The target was the protein GrpE from the Bacteroidota/Chlorobiota group: MTEREIPISDEKEEGMSEEQVKPEERSEHHEELAGVEHHVVEGVDHDAVVEMLEKRIQELEGENETLRDQRLRAIADLDNTRRRAEQDVMTTVQYANEGLLKKLLPIVDDFERSVESATEEQGTDPFVKGVAMIRSKLAKLLEEEGVERIEAVGQPFDVELHEAMMRQPSDKPEDIILTELEPGYTYKGKVIRHAKVIVSAGE

The starting antibody Fv, numbered sequentially along each chain, was: VH: EVQLQQSGADLVKPGASVKLSCTASGFLFELYDIHWVKQRPEQGLEWIGRIRLYSLIAKYDPKFQGKATITTDTSSNTAYLQLSSLTSEDTAVYYCASAHIKTRGLMDYWGQGTSVTVSS VL: DIQMTQSPASLSASVGETVTITCRASGNISHRLAWYQQKQGKSPQLLVYSASILADGVPSRFSGSGSGTQYSLKINSLQPEDFGSYYCQHSYSLPYTFGGGTKLEIK

Folding the sequences together gives this model.
Amino acid sequence: MTEREIPISDEKEEGMSEEQVKPEERSEHHEELAGVEHHVVEGVDHDAVVEMLEKRIQELEGENETLRDQRLRAIADLDNTRRRAEQDVMTTVQYANEGLLKKLLPIVDDFERSVESATEEQGTDPFVKGVAMIRSKLAKLLEEEGVERIEAVGQPFDVELHEAMMRQPSDKPEDIILTELEPGYTYKGKVIRHAKVIVSAGE
Amino acid sequence: EVQLQQSGADLVKPGASVKLSCTASGFLFELYDIHWVKQRPEQGLEWIGRIRLYSLIAKYDPKFQGKATITTDTSSNTAYLQLSSLTSEDTAVYYCASAHIKTRGLMDYWGQGTSVTVSS
Amino acid sequence: DIQMTQSPASLSASVGETVTITCRASGNISHRLAWYQQKQGKSPQLLVYSASILADGVPSRFSGSGSGTQYSLKINSLQPEDFGSYYCQHSYSLPYTFGGGTKLEIK
């Protein structure tokens, strides 16, 4: 015959709380006692019940404090995660086109090279002017999106903007850029391609 | 070699507008920026703005926004400076100057200047 | 906007003297400074770019120097053809403002 004892929380019925029963494998007391049937409350000892309830309250208050701390920590972690995610989205939107723009630059280079290869006499040819206009429209679109050409020829070499491919003796001061081999560009202030240049070695 | 030919002198009344021209020759116009510079009688140089022919975008000194408009006709290798709502303070010589797109603000070639006189 | 303060506004000197004209920027312009010479009734001509580099055909008696916000143009052993007005201009950021100019007159 199996008896099931219902745990009693803070009920006031008969004034006895549930016992968080220890397994039989560990029976101190108690029970100890020829049988731990003392869960049945008759002749209640009020002082013993009060002490048991006070101990339980203290346990619950400790657990509540632990859960409160865990909750506050989880809220802080969530807020930090949300804040970081919002910042990541803003950065992604700001630079969303960088990859496409980098792939477009070689095409821009081809247009610029084609226009620069025209002779002065060809500079009035409607076809050459048409190609130059198309290139100009592309450059305008890029500039409006925040793509700017890095100025190189006649400027001092700057490792943040330029990549020196060779040094060449000249009548210009040392480290002055003599020739632009490949244009460089920034996108919204970030260098997306360094200008490839030849610099002066001096005399 | 860049050569810049500017339009002739102009005499205009207060409140009118004037459109000055600057025609480049001897090279491919679209590789350059065209700058406009003002010089009042016995005064210094003032940068008005420039048009980048590489991108067809004009930029201005804030002092000249609303006063000056820079445009271009690339088929004729010509840049224009339009001045509106003229006053006596607009009486000046106006220069155009060119800078190659590979340099920044380096104005190596200058036009001869156009004299604009605003008188009542 | 970066402003250019040029001094002196006027300078008298004799042939053979050495003169120095200064130009101060209201912010760092990182050597992006040019000097122009304008003779009476003529268009300006470029003398110096990138603060210290002589334009082609400019005599070696001209020299530019400076960094940051302080720049100068030095003319050694003045010649008769050097008299006129001189202007600095920065090209660091728009607008590309000029200095007020220096009129160099023969004494």

Every structure and outcome here was a prediction, with no affinity measurement behind it.

The first step, VH p.Ser55Leu/p.Ile57Asp/p.Lys102Leu, was computed to be strongly unfavorable. In CDR-H2, Ser55 had hydrogen-bonded to target Glu143, and Ile57 had rested against target Lys140 and Glu143. In CDR-H3, Lys102 had formed a salt bridge with target Glu116. Leucine can make neither polar bond, and aspartate would bring negative charge toward Glu143. The variant could not be placed reliably, however, so these explanations remained inferences.

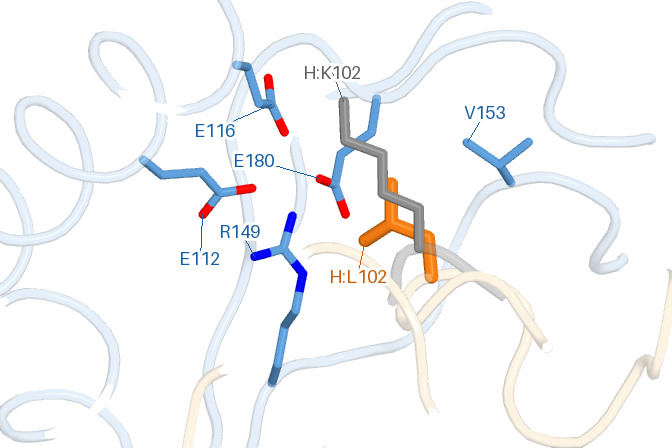
VH p.Lys102Leu, laid onto the earlier pose near target Glu116, Arg149 and Val153, with the old side chain gray, the new one orange and target residues blue. Each close-up shows one of several predicted models, with close polar atoms joined by dashes; a bond that most other predictions lack is treated as absent in the text.

VL p.Ile53Val was computed to be favorable and became the incumbent. Like isoleucine, valine at this CDR-L2 position lay against target Lys172, Pro173 and Ile176. The patch evidently accommodated a smaller branched hydrophobe, but the unchanged contacts did not explain the gain.

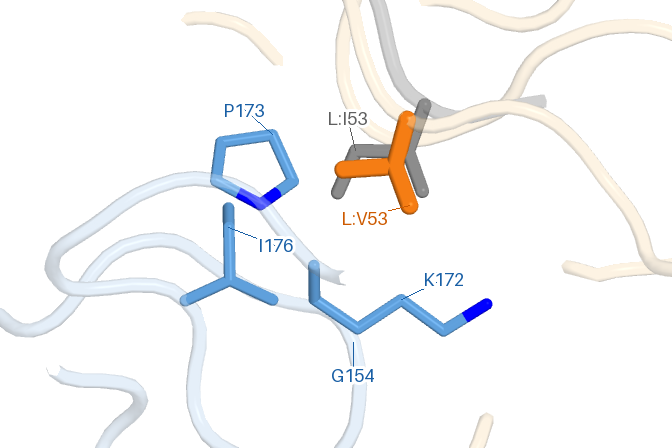
VL p.Ile53Val beside target Lys172, Pro173 and Ile176.

For VH p.Leu56Asp/p.Ile57Asn/p.Thr103Phe, the computed outcome was highly unfavorable. Leu56 and Ile57 had covered the target helix at Ser136, Lys140 and Glu143, while Thr103 had met target Val153. No trustworthy model of the complex emerged. Making the hydrophobic pair polar may have weakened the fit, or phenylalanine may have been too bulky.

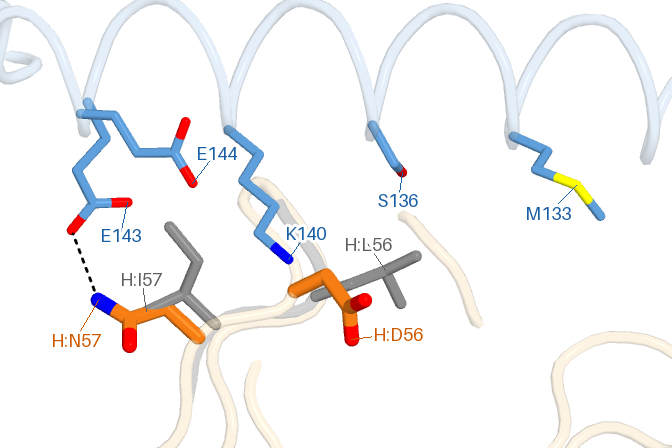
VH p.Leu56Asp/p.Ile57Asn near target Met133, Ser136, Lys140 and Glu143.

Combining VH p.Ser55Trp/p.Arg104Asn with VL p.Ser52Ile was also computed to be very unfavorable, and the binding position was again uncertain. Tryptophan put a large ring system where serine had fitted against target Ala139 and Lys140. Asparagine could not reproduce the salt bridge from Arg104 to target Glu151. VL Ser52 had only grazed target Pro173, making the VH replacements likelier suspects.

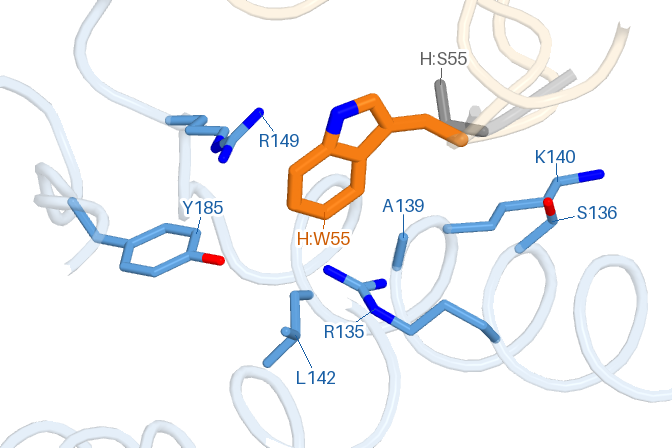
VH p.Ser55Trp near target Ser136, Ala139 and Lys140.

VH p.Glu30Phe/p.Leu31Gln, in CDR-H1, was computed to be favorable and joined the incumbent. Glu30 had formed a salt bridge with target Lys129; phenylalanine instead lay against that lysine and target Ala132, with a backbone hydrogen bond to target Arg135. Position 31 exchanged leucine's contact with target Val115 and Glu116 for a glutamine hydrogen bond to Arg135. This surface seemed to suit a ring beside a neutral polar group, though neither replacement was tested alone.

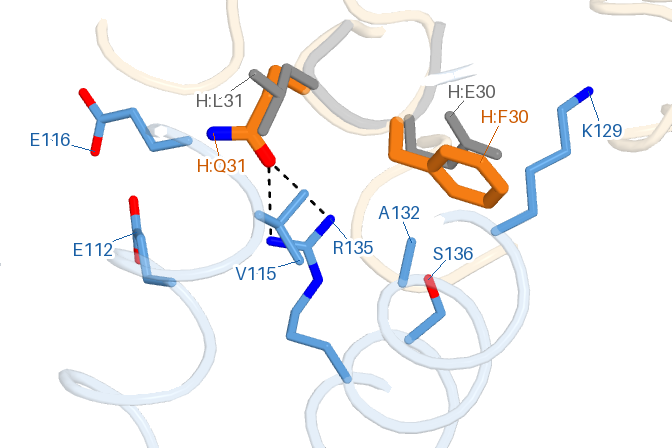
VH p.Glu30Phe/p.Leu31Gln among target Val115, Lys129, Ala132 and Arg135.

On its own, VH p.Tyr54Glu was computed to be unfavorable. The CDR-H2 tyrosine had leaned on target Arg135 and Ala139 and hydrogen-bonded to target Glu112. Glutamate gained a salt bridge with Arg135 but lost the Glu112 bond, and VH Phe30 and Gln31 both lost their bonds to Arg135. In this setting, the new charge pair apparently did not repay what it displaced.

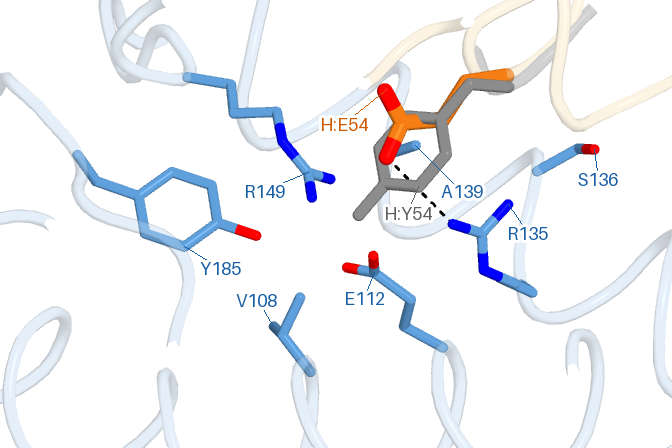
VH p.Tyr54Glu near target Glu112, Arg135 and Ala139.

An unfavorable result was computed for VH p.Gly26Lys/p.Lys102Thr with VL p.Arg32Lys. Threonine kept a backbone bond to target Val153 but lost lysine's salt bridge with target Glu116 and its contact with target Glu180. Position 26, in CDR-H1, lost its backbone bond to target Glu120. In CDR-L1, Lys32 preserved the salt bridge with target Glu151, so the cost more plausibly lay in VH.

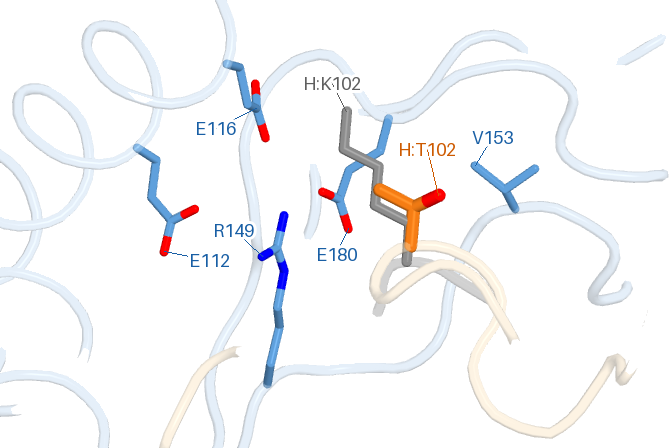
VH p.Lys102Thr near target Glu116, Val153 and Glu180.

VH p.Leu106Ile was computed to be essentially neutral and was not kept. Leucine at this CDR-H3 position had no persistent contact with GrpE, and isoleucine merely brushed target Gln155, consistent with a minor change at the rim of the interface.

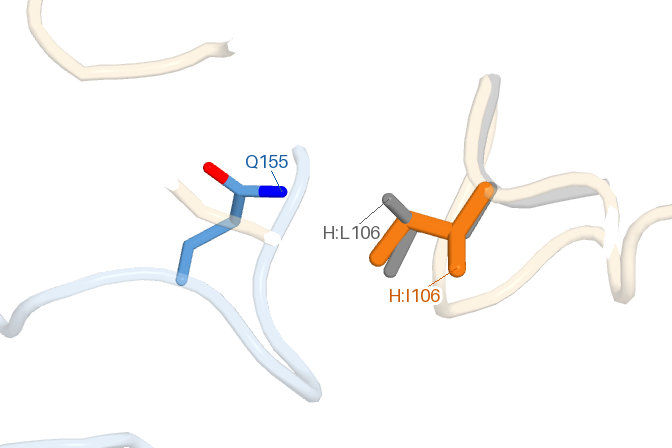
VH p.Leu106Ile beside target Gln155.

The single replacement VH p.Leu53Gly was computed to be strongly unfavorable. This CDR-H2 position lost its backbone hydrogen bond to target Ser136, while VH Phe30 and Gln31 lost theirs to target Arg135. New contacts, including Phe30 with target Val115, did not compensate. Glycine's flexibility may have unsettled the loops in this particular sequence.

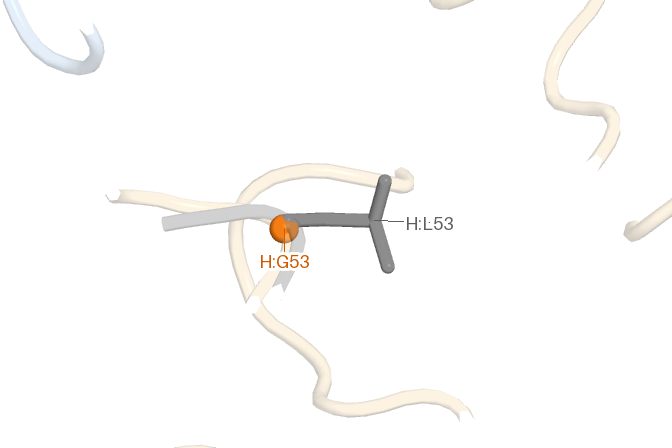
VH p.Leu53Gly, with no target residue close enough to be drawn.

VH p.Ser55Gly/p.Arg104Trp with VL p.Asp56Ser came out as highly unfavorable in the computation. Glycine lost serine's hydrogen bond to target Glu143. Tryptophan lay against target Arg149 and Glu151 but lacked arginine's bond to the Arg149 backbone. In CDR-L2, losing Asp56 removed a salt bridge with target Lys172. Each replacement thus gave up a polar interaction, and their shares of the damage could not be separated.

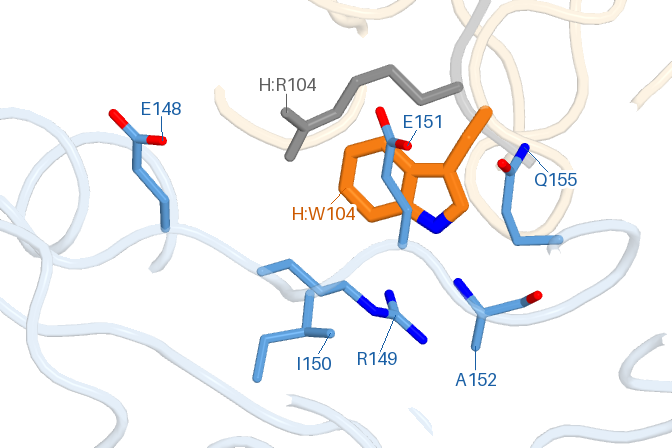
VH p.Arg104Trp beside target Arg149 and Glu151.

VH p.Lys102His, tested alone, was computed to be unfavorable. Histidine hydrogen-bonded to target Arg149 and Glu180, but the salt bridge with target Glu116 disappeared, as did the backbone bonds to target Ala152 and Val153. Histidine is shorter than lysine and mostly uncharged. Together with the leucine and threonine variants, this suggested a need for both reach and positive charge.

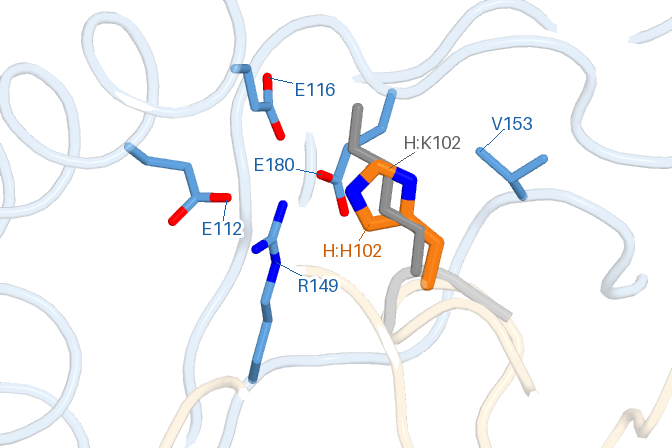
VH p.Lys102His near target Glu116, Arg149, Val153 and Glu180.

The step VH p.Gln31Glu/p.Tyr54Glu/p.Leu56Gly was computed to be unfavorable as well. Glu31 lost glutamine's bond to target Arg135 and sat near target Glu116, where like charges would repel. Glu54 again paired with Arg135 while giving up target Glu112. Glycine abandoned leucine's contact with target Met133 and Ser136. A new salt bridge from VH Arg50 to target Glu143 was apparently too little in return.

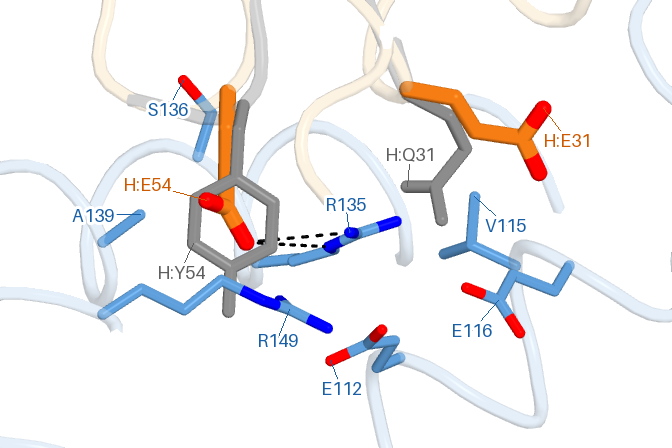
VH p.Gln31Glu/p.Tyr54Glu near target Glu112, Glu116 and Arg135.

For VH p.Phe27Lys/p.Phe30Tyr, the computed effect was unfavorable. Lys27 made fuller contact with target Glu120 than phenylalanine had, but formed no salt bridge. Tyr30 lay against target Val115 and Arg135 instead of Lys129 and Ala132, and the hydrogen bonds from VH positions 30 and 31 to Arg135 vanished. Either the added hydroxyl or the lost ring at 27 could have shifted CDR-H1.

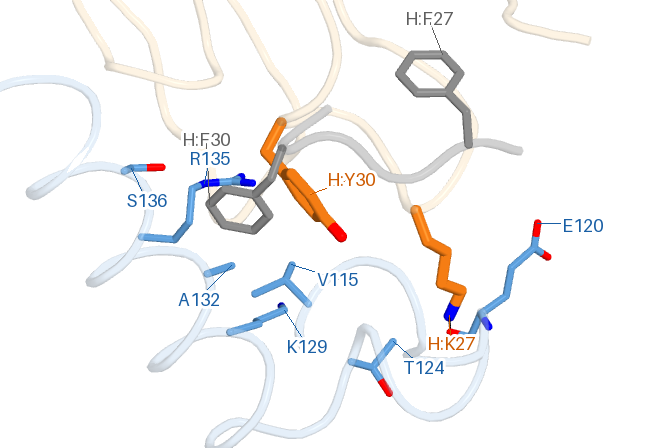
VH p.Phe27Lys/p.Phe30Tyr near target Val115, Glu120, Ala132 and Arg135.

VH p.Tyr54Glu/p.Thr103Ser/p.Leu106Ile was computed to be favorable, and the whole set entered the incumbent. As before, Glu54 paired with target Arg135 at the expense of the bonds from VH Phe30 and Gln31. Ser103 kept threonine's contact with target Val153, and Ile106 skimmed the same loop. This time VH Arg52 gained salt bridges with target Glu143 and Glu148, which may have tipped the balance. Since p.Tyr54Glu alone had been unfavorable and p.Leu106Ile neutral, the gain seemed to depend on Ser103 or on the combination.

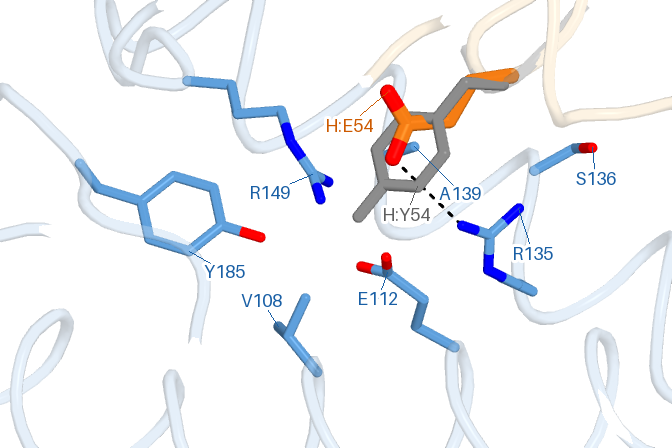
VH p.Tyr54Glu near target Arg135, Ser136 and Ala139.

VH p.Arg52Ser/p.Leu53Gly/p.Glu54Tyr was computed to be favorable and became the incumbent. Ser52 gave up arginine's salt bridges, and the restored Tyr54 lay against target Arg135 and Ala139 without glutamate's charge pairing. Gly53 made the backbone bond to target Ser136 that Leu53 had by then lost. VH Phe30 regained its bond to Arg135, and VH Gln31 engaged target Glu112 and Val115. Glycine, so costly earlier, was therefore acceptable here, perhaps because a smaller neighbor at 52 let the loop settle differently.

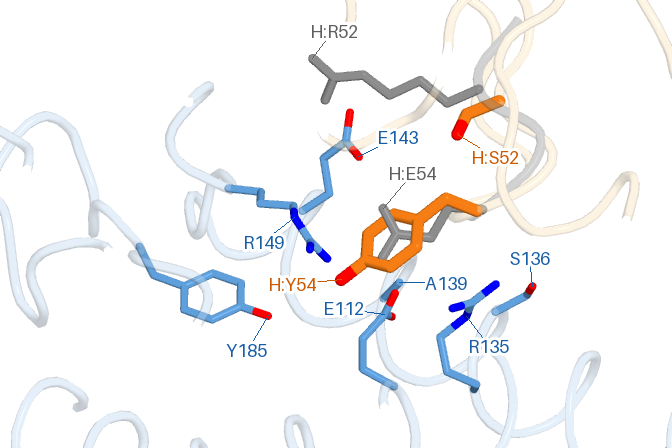
VH p.Arg52Ser/p.Glu54Tyr near target Arg135, Ala139 and Glu143.

That design was the best overall, computed to be far more favorable than the start, with a confidently modelled interface. It carried VH p.Glu30Phe/p.Leu31Gln/p.Arg52Ser/p.Leu53Gly/p.Thr103Ser/p.Leu106Ile and VL p.Ile53Val.

Its sequence was: VH: EVQLQQSGADLVKPGASVKLSCTASGFLFFQYDIHWVKQRPEQGLEWIGRISGYSLIAKYDPKFQGKATITTDTSSNTAYLQLSSLTSEDTAVYYCASAHIKSRGIMDYWGQGTSVTVSS VL: DIQMTQSPASLSASVGETVTITCRASGNISHRLAWYQQKQGKSPQLLVYSASVLADGVPSRFSGSGSGTQYSLKINSLQPEDFGSYYCQHSYSLPYTFGGGTKLEIK

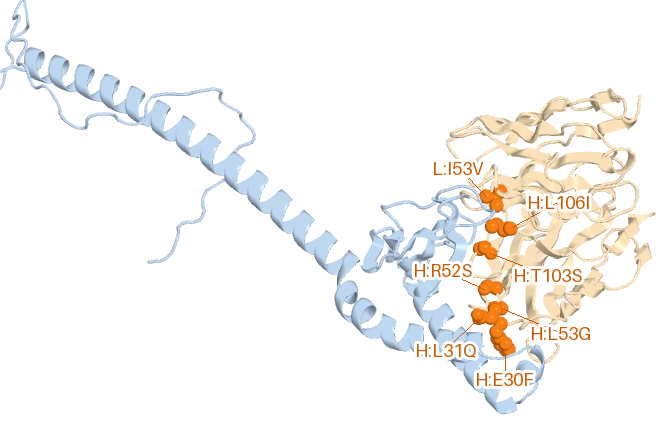
The whole final complex, with GrpE pale blue, the Fv pale orange and side chains that differ from the start as orange spheres.

Against the GrpE helices, the predictions favored phenylalanine at VH 30 over target Ala132 and Met133, and neutral glutamine at VH 31 bonding to target Glu112 and Arg135. They favored backbone bonds from VH 53 and 54 to target Ser136, with tyrosine at 54 in the best design, although glutamate served in one combination. The best design also kept a small hydroxyl at VH 55 for target Glu143 and hydrophobic side chains at VH 56 and 57.

Beyond that, the predictions favored a long, positive lysine at VH 102, linking target Glu116 to the Val153 loop, a small side chain at VH 103, and valine at VL 53 against target Pro173 and Ile176. Arginines at VH 104 and VL 32 stayed beside target Glu151, and VL Asp56 paired with target Lys172.

The changes to avoid were replacing VH Lys102 and introducing VH Gly53 by itself. On evidence from combined replacements only, so were altering VH Ser55 or Arg104, making VH 56 and 57 polar, and placing an acid at VH 31. Extra salt bridges did not guarantee a better prediction, and CDR-H2 replacements had to be judged together with their neighbors.